Tuning a nanobody against a Bacillaceae IDEAL domain protein

A glutamate sits in a short loop between two strands of an IDEAL domain-containing protein from Bacillaceae, bringing a negative charge to a site of otherwise uncharged residues. That protein was the target for a nanobody altered round by round, with a script choosing the substitutions. Every structure and binding effect described here was computed, and none was measured.

The target sequence: MDVNGKIIQGEFDRINDEFVLNQVKHFTTQSTLNKDQMDSIYDYLMNHKDEEDGQILTLNEQMLVRLSQEESSQFIEDLNQIRDLYE

The starting nanobody: EVQLVESGGGVVQPGRSLRLSCAASGFLLSSYSVHWVRQAPGKGLEWIGNIWTSGSTKYNPSLKSLVTISRDDSTNTLYLQMNSLRAEDTAIYYCARSVYSDSSSGGLYVLDSWGKGTLVTVSS

Modelled complex:
Amino acid sequence: MDVNGKIIQGEFDRINDEFVLNQVKHFTTQSTLNKDQMDSIYDYLMNHKDEEDGQILTLNEQMLVRLSQEESSQFIEDLNQIRDLYE
Amino acid sequence: EVQLVESGGGVVQPGRSLRLSCAASGFLLSSYSVHWVRQAPGKGLEWIGNIWTSGSTKYNPSLKSLVTISRDDSTNTLYLQMNSLRAEDTAIYYCARSVYSDSSSGGLYVLDSWGKGTLVTVSS
């Protein structure tokens, strides 16, 4: 099932109960996230959503992506939608 | 309290080698994915590589032949060995911890804890 969020895109794999992350902002990647991994990322970003400097991610392609505070909030919103897809 | 302290920086001549250290406290290096990152003057952050809990490493393809990451679990210390240093390797070098370790087919890491960095200047 395709998921097109504000700044992330990917596919939810209902057979394996995993999200395949294909894009963050304009960067293409391929990361597979189970429920525990998804929840860990979500909890961290929620607890740090007010940081002015935003967050720094690594992507599977071995690059650093900085998210501004606004982009981090958009990331959180997208994750929240995806978290509802896990069993 | 999670703390990462880099050391081993300094002025070094081109063509020489240098080993940087990152002493960790408040967590075990063997329980997290830990990364080396650098920032050259006036440039953005550049990922160097990581070591997973298993001890496996992955490197930035542009740096792969020049760097080696290792870990000493008995001293809870991360190392970055750099060889054949060039002027463009002048940068502040940081070690950083991920929020969680990920051993699946690909990694998305949020780097939550950083050291203050150690300056390496490559100058003749």

Residues are numbered sequentially along each chain, without an antibody numbering scheme. All substitutions were in the nanobody, and each round was built on and compared with the working design, the best so far. At the outset this was the starting nanobody, which could not be placed reliably on the target.

Round 1, Y100L/G106H/V110R in CDR3, was predicted to diminish binding. It removed an aromatic ring, replaced a flexible glycine and added a positive charge, but no dependable pose showed which mattered.

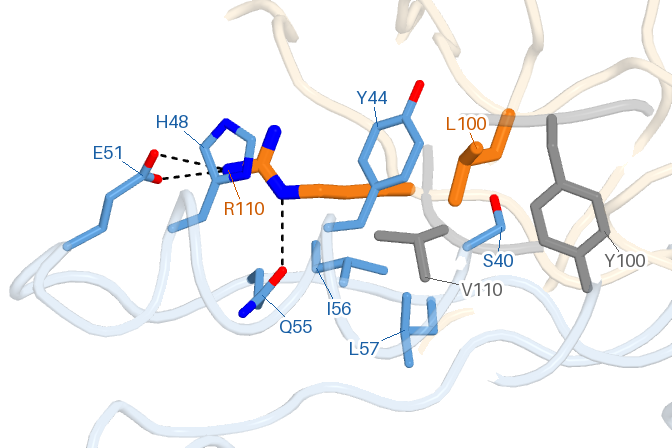
V110R and Y100L near target S40, Y44 and I56, with old side chains gray, new ones orange and target residues blue. In every panel, a dashed line is a polar contact in that particular model; the description keeps to bonds found in a majority of the models.

Round 2 tried Y100V alone, and predicted binding was about the same. Trading tyrosine for a small branched side chain left the nanobody's placement uncertain.

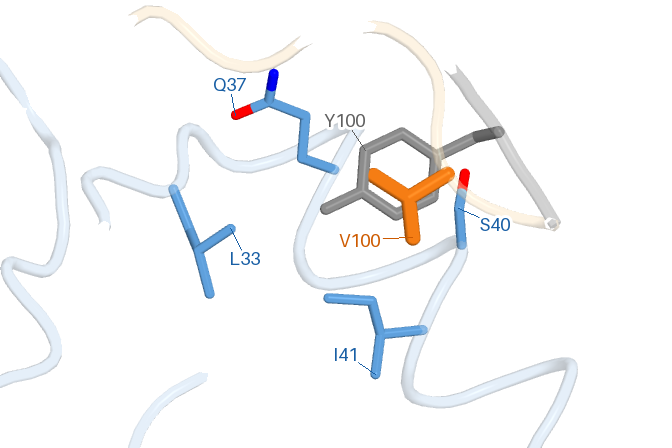
Y100V with target L33, Q37, S40 and I41.

Round 3, K58Y/G107Y/V110Y, was expected to hurt. Tyrosines are common in antibody interfaces, but adding them across CDR2 and CDR3 produced no convincing complex.

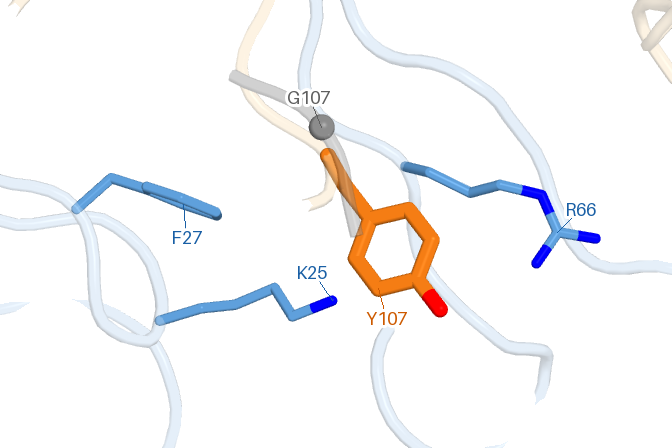
G107Y with target K25, F27 and R66, the old binder overlaid on the new pose.

In round 4, S105R left predicted binding essentially unchanged. The long, positively charged arginine in CDR3 had no identifiable partner, as the pose remained unresolved.

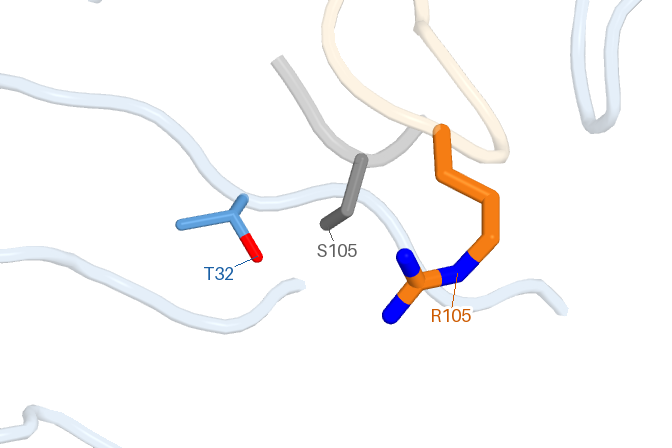
S105R beside target T32.

Round 5, G107T, was also expected to make little difference. Threonine restricts a backbone more than glycine does, but this did not settle where CDR3 lay.

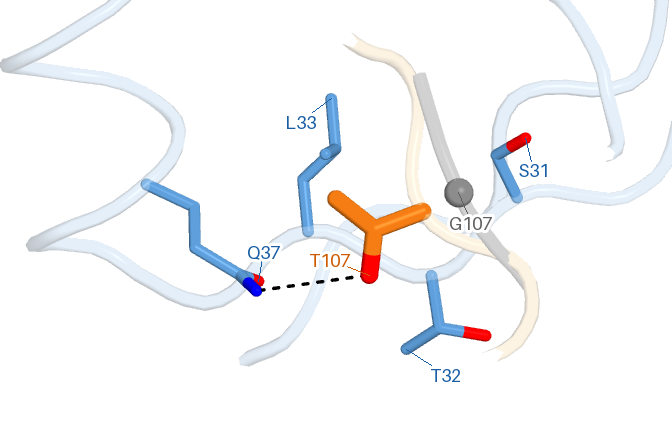
G107T with target S31, T32, L33 and Q37.

Round 6 made N50S in CDR2, and predicted binding was weaker. The polar side chain became shorter, though there were no trustworthy contacts to explain the loss.

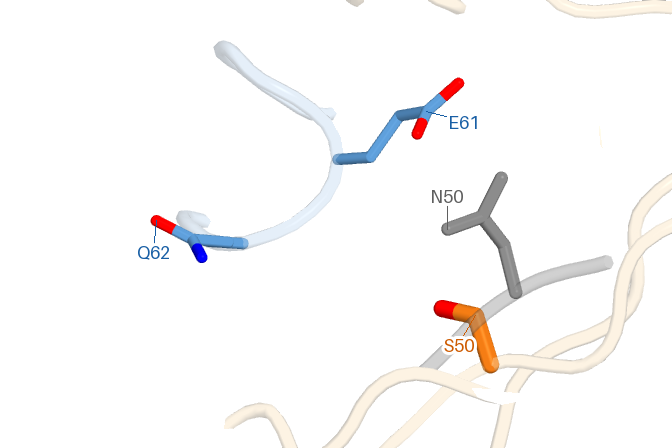
N50S with target E61 and Q62.

The round 7 variant, D102N/L108G/D112E, was expected to be a weaker binder. CDR3 lost a charge and a hydrophobic side chain while an acid grew longer. With placement still in doubt, the cause stayed open.

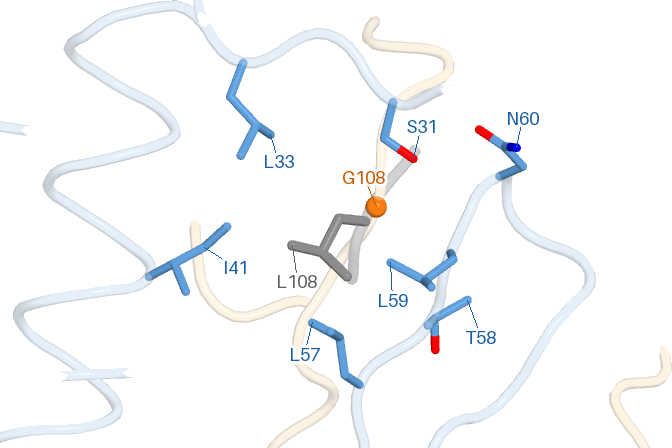
L108G with target L33, I41 and L57.

Round 8, D112F, was predicted to leave binding about level. The new CDR3 phenylalanine did rest against Y44 on a target helix, but that aromatic contact brought no clear advantage.

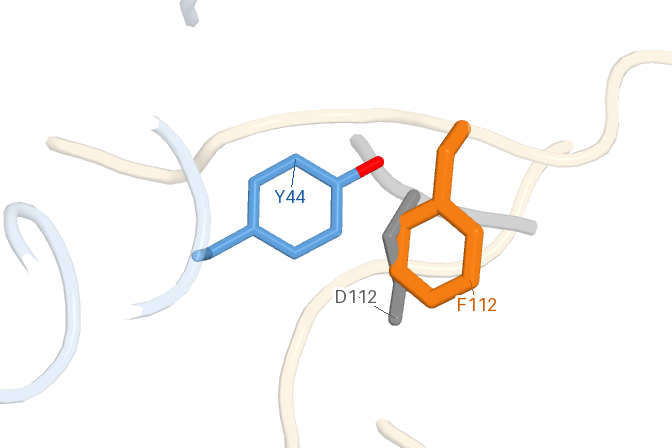
D112F beside target Y44.

Round 9, Y100H/S105Y/D112W, had little effect on predicted binding. These ring-bearing side chains gave CDR3 no reliable position, and the starting sequence remained the working design.

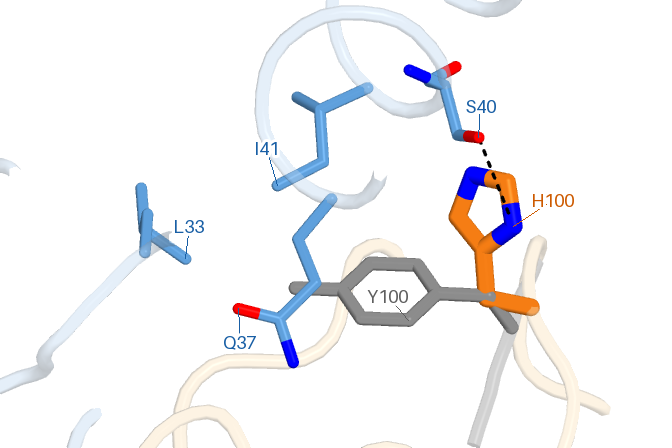
Y100H with target L33, Q37, S40 and I41.

Round 10, Y109G, was predicted to boost binding. A credible pose emerged, in which the backbone of this CDR3 glycine hydrogen-bonded to target strand residue T58, including a main-chain pairing. Such pairing requires a close approach, which the bulky tyrosine had probably obstructed. Y109G entered the working design.

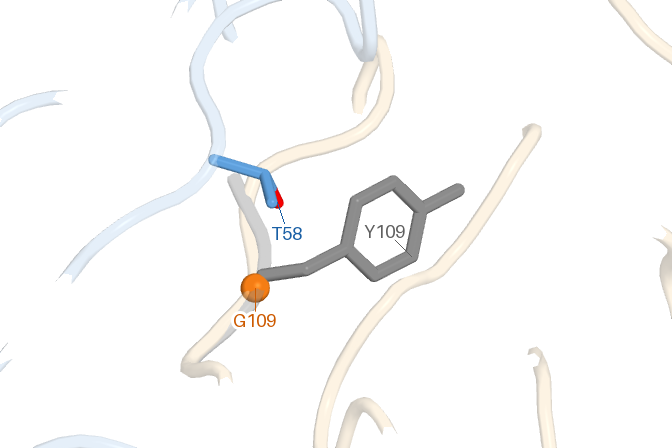
Y109G beside target T58.

Round 11 made L28T in CDR1, with predicted binding much as before. Neither residue touched the target consistently. Elsewhere, nanobody L108 lost its contact with target L33, and the substitution was not kept.

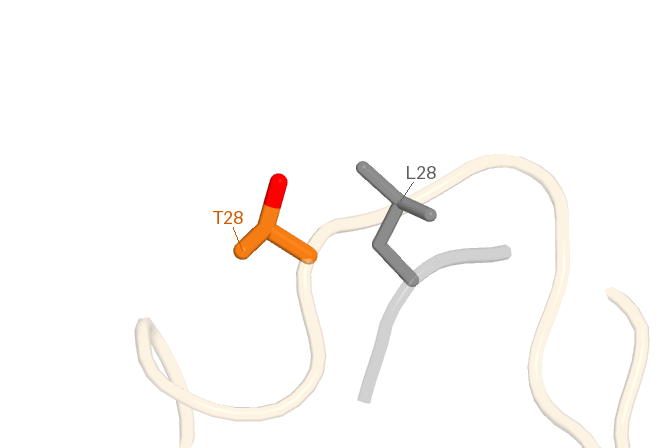
L28T, with no target residue close enough to draw.

Round 12 applied D112F to the new working design, and it was again expected to be neutral. Aspartate already lay against target Y44, and phenylalanine did likewise. Nanobody L45, L108 and V110 gained contacts with target I56, L57 and L45, respectively, yet the extra packing did not earn the substitution a place.

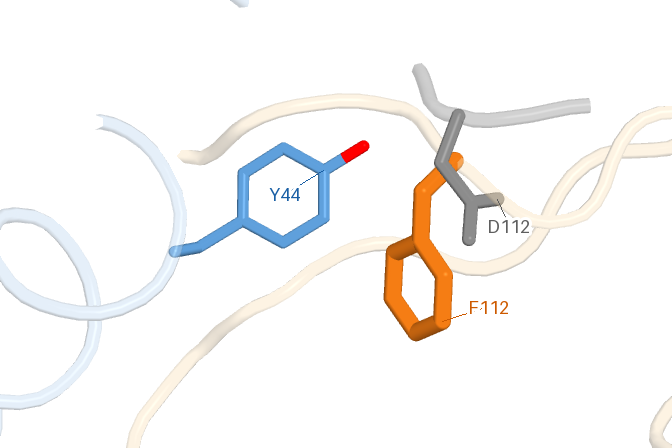
D112F next to target Y44.

In round 13, Y100W left predicted binding roughly where it was. Tryptophan covered the same target helix residues as tyrosine, S40 and I41, so the larger ring apparently added nothing useful. Tyrosine stayed.

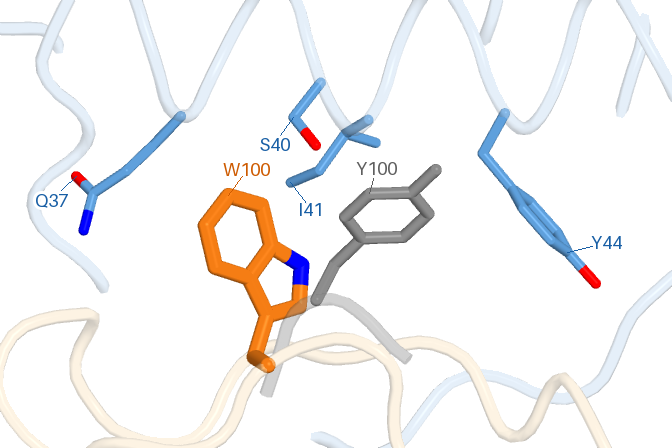
Y100W with target Q37, S40, I41 and Y44.

Round 14, G107M, was predicted to diminish binding. The glycine backbone had hydrogen-bonded to target T58, whereas the methionine backbone paired with that of target N60. Nanobody K58 gained packing and a salt bridge with target E61, but nanobody L111 lost its packing against target I56. The long side chain may have shifted CDR3 along the strand, and it was dropped.

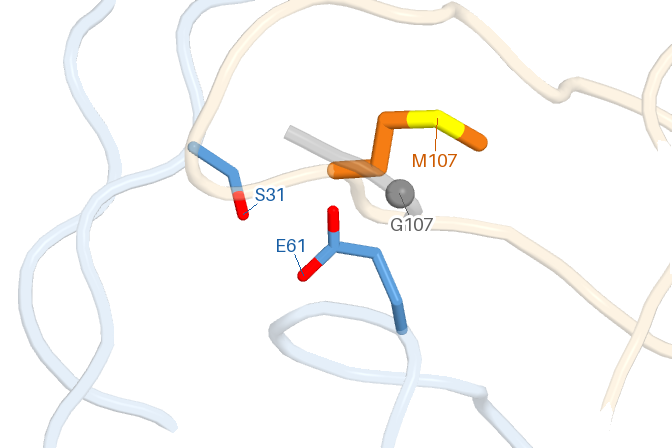
G107M with target S31 and E61.

Round 15 tried G109L, and predicted binding was far weaker. The hydrogen bonding to target T58 gave way to a complex that could no longer be modelled with confidence. Both leucine and tyrosine had now fared worse than glycine here, suggesting that the pairing needed glycine's tiny size or its backbone freedom. G109 stayed.

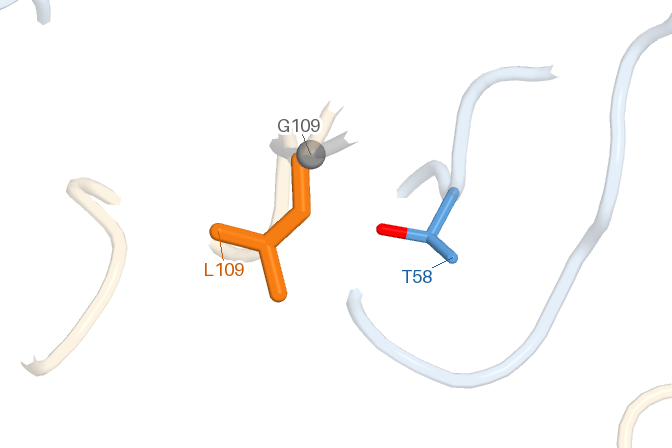
G109L beside target T58.

The round 16 variant, W52R in CDR2, was expected to be a stronger binder. Tryptophan had simply leaned on target E61, the loop glutamate, while arginine formed a salt bridge with it. A positive charge was plausibly a better neighbor for a carboxylate than a largely nonpolar ring. W52R was carried forward alongside Y109G.

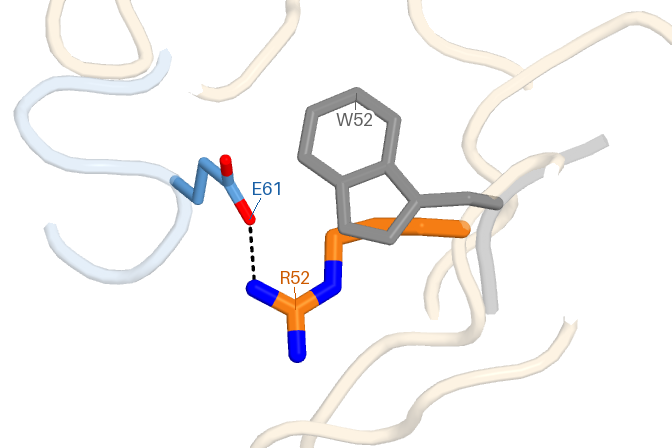
W52R beside target E61.

Round 17, Y100V/D102S/S105P, was expected to hurt. Y100 had spanned target S40, I41 and Y44, but valine reached only I41. D102 had just brushed target E61, whereas serine packed against and hydrogen-bonded to target Q37. Proline gave up S105's faint contacts with target S31, T32 and Q37, and nanobody L108 gained target L57. Reduced coverage of the helix may have outweighed the gains, although Y100V alone had been neutral before the pose was established. The set was discarded.

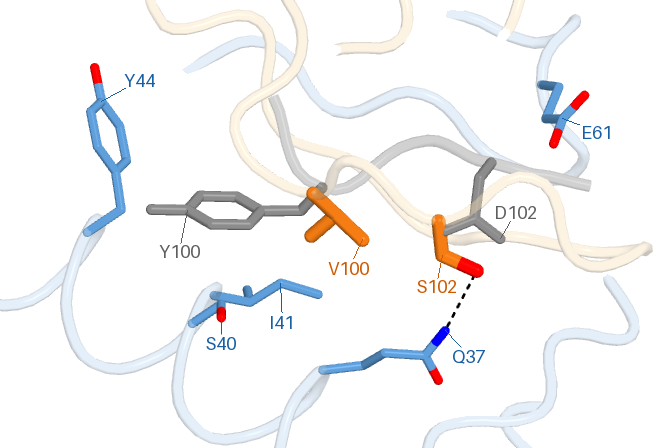
Y100V and D102S with target Q37, S40, I41, Y44 and E61.

Round 18 combined S105P/G107A/D112V, and predicted binding was stronger. Proline exchanged serine's faint contacts for a light touch on target E61. Alanine lost glycine's backbone hydrogen bonds to target T58 and E61 and merely grazed S31, T58 and N60. Valine took over aspartate's contact with target Y44, offering the ring a nonpolar surface. Elsewhere, nanobody K58 formed a salt bridge with target E61, and nanobody L108 reached target L57 and F75. Proline and alanine might have stiffened CDR3 in a useful shape, but no single substitution could be credited. All three joined the working design.

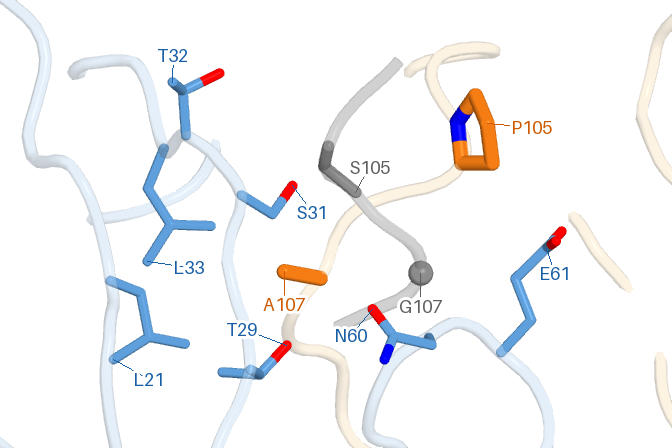
G107A and S105P with target S31, T32, N60 and E61.

Round 19, S98N near the base of CDR3, was expected to help. Neither serine nor asparagine held a lasting contact with the target, so direct interactions did not explain the result. Nanobody V99 gained packing with target I41 and nanobody V110 with target L57, while nanobody L108 lost target F75, perhaps reflecting an adjustment of the loop. S98N was kept.

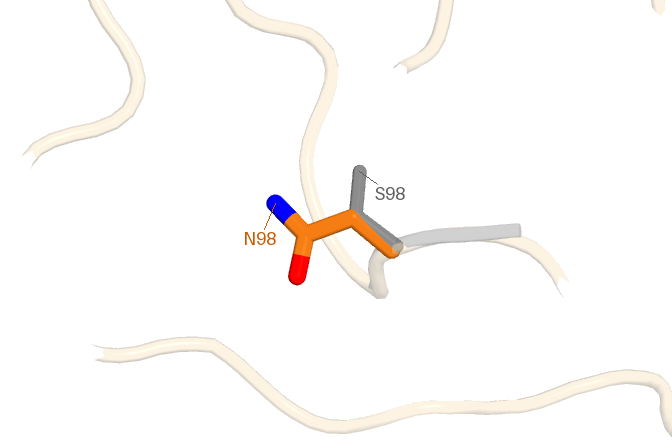
S98N, with no target residue near enough to show.

The best design overall carried W52R/S98N/S105P/G107A/Y109G/D112V. It was expected to be a far stronger binder than the starting nanobody, and its interface was modelled with confidence.

The final sequence: EVQLVESGGGVVQPGRSLRLSCAASGFLLSSYSVHWVRQAPGKGLEWIGNIRTSGSTKYNPSLKSLVTISRDDSTNTLYLQMNSLRAEDTAIYYCARNVYSDSSPGALGVLVSWGKGTLVTVSS

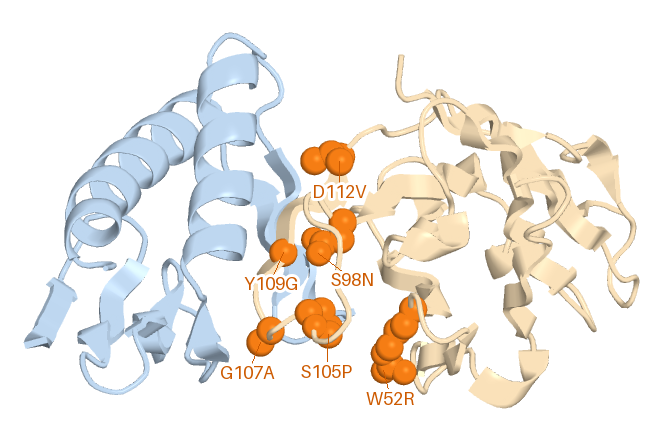
The whole final complex, with the target pale blue, the binder pale orange and side chains that differ from the start as orange spheres.

Against this target, the predictions favored a CDR3 whose backbone could pair with a strand, nanobody G109 bonding to target T58 and nanobody L111 to target I56. Around that pairing they favored hydrophobic side chains. Nanobody L108 nestled among target L21, L33, I41 and L57, and valines at nanobody positions 99, 110 and 112 gathered around target Y44. An aromatic ring at nanobody position 100 covered the helix near target S40 and I41, with tyrosine sufficient. The framework contributed too, its L45 and W114 meeting target I56, and its V37 and W47 meeting target L64.

At target E61, the predictions favored positive charge and hydrogen-bond donors from CDR2, supplied by R52, K58 and N50. They argued most sharply against bulk at nanobody position 109, and also against a long side chain at 107, tryptophan in place of arginine at 52 and, in a round without a reliable pose, serine at 50. Larger rings at 100 or 112 offered no predicted gain.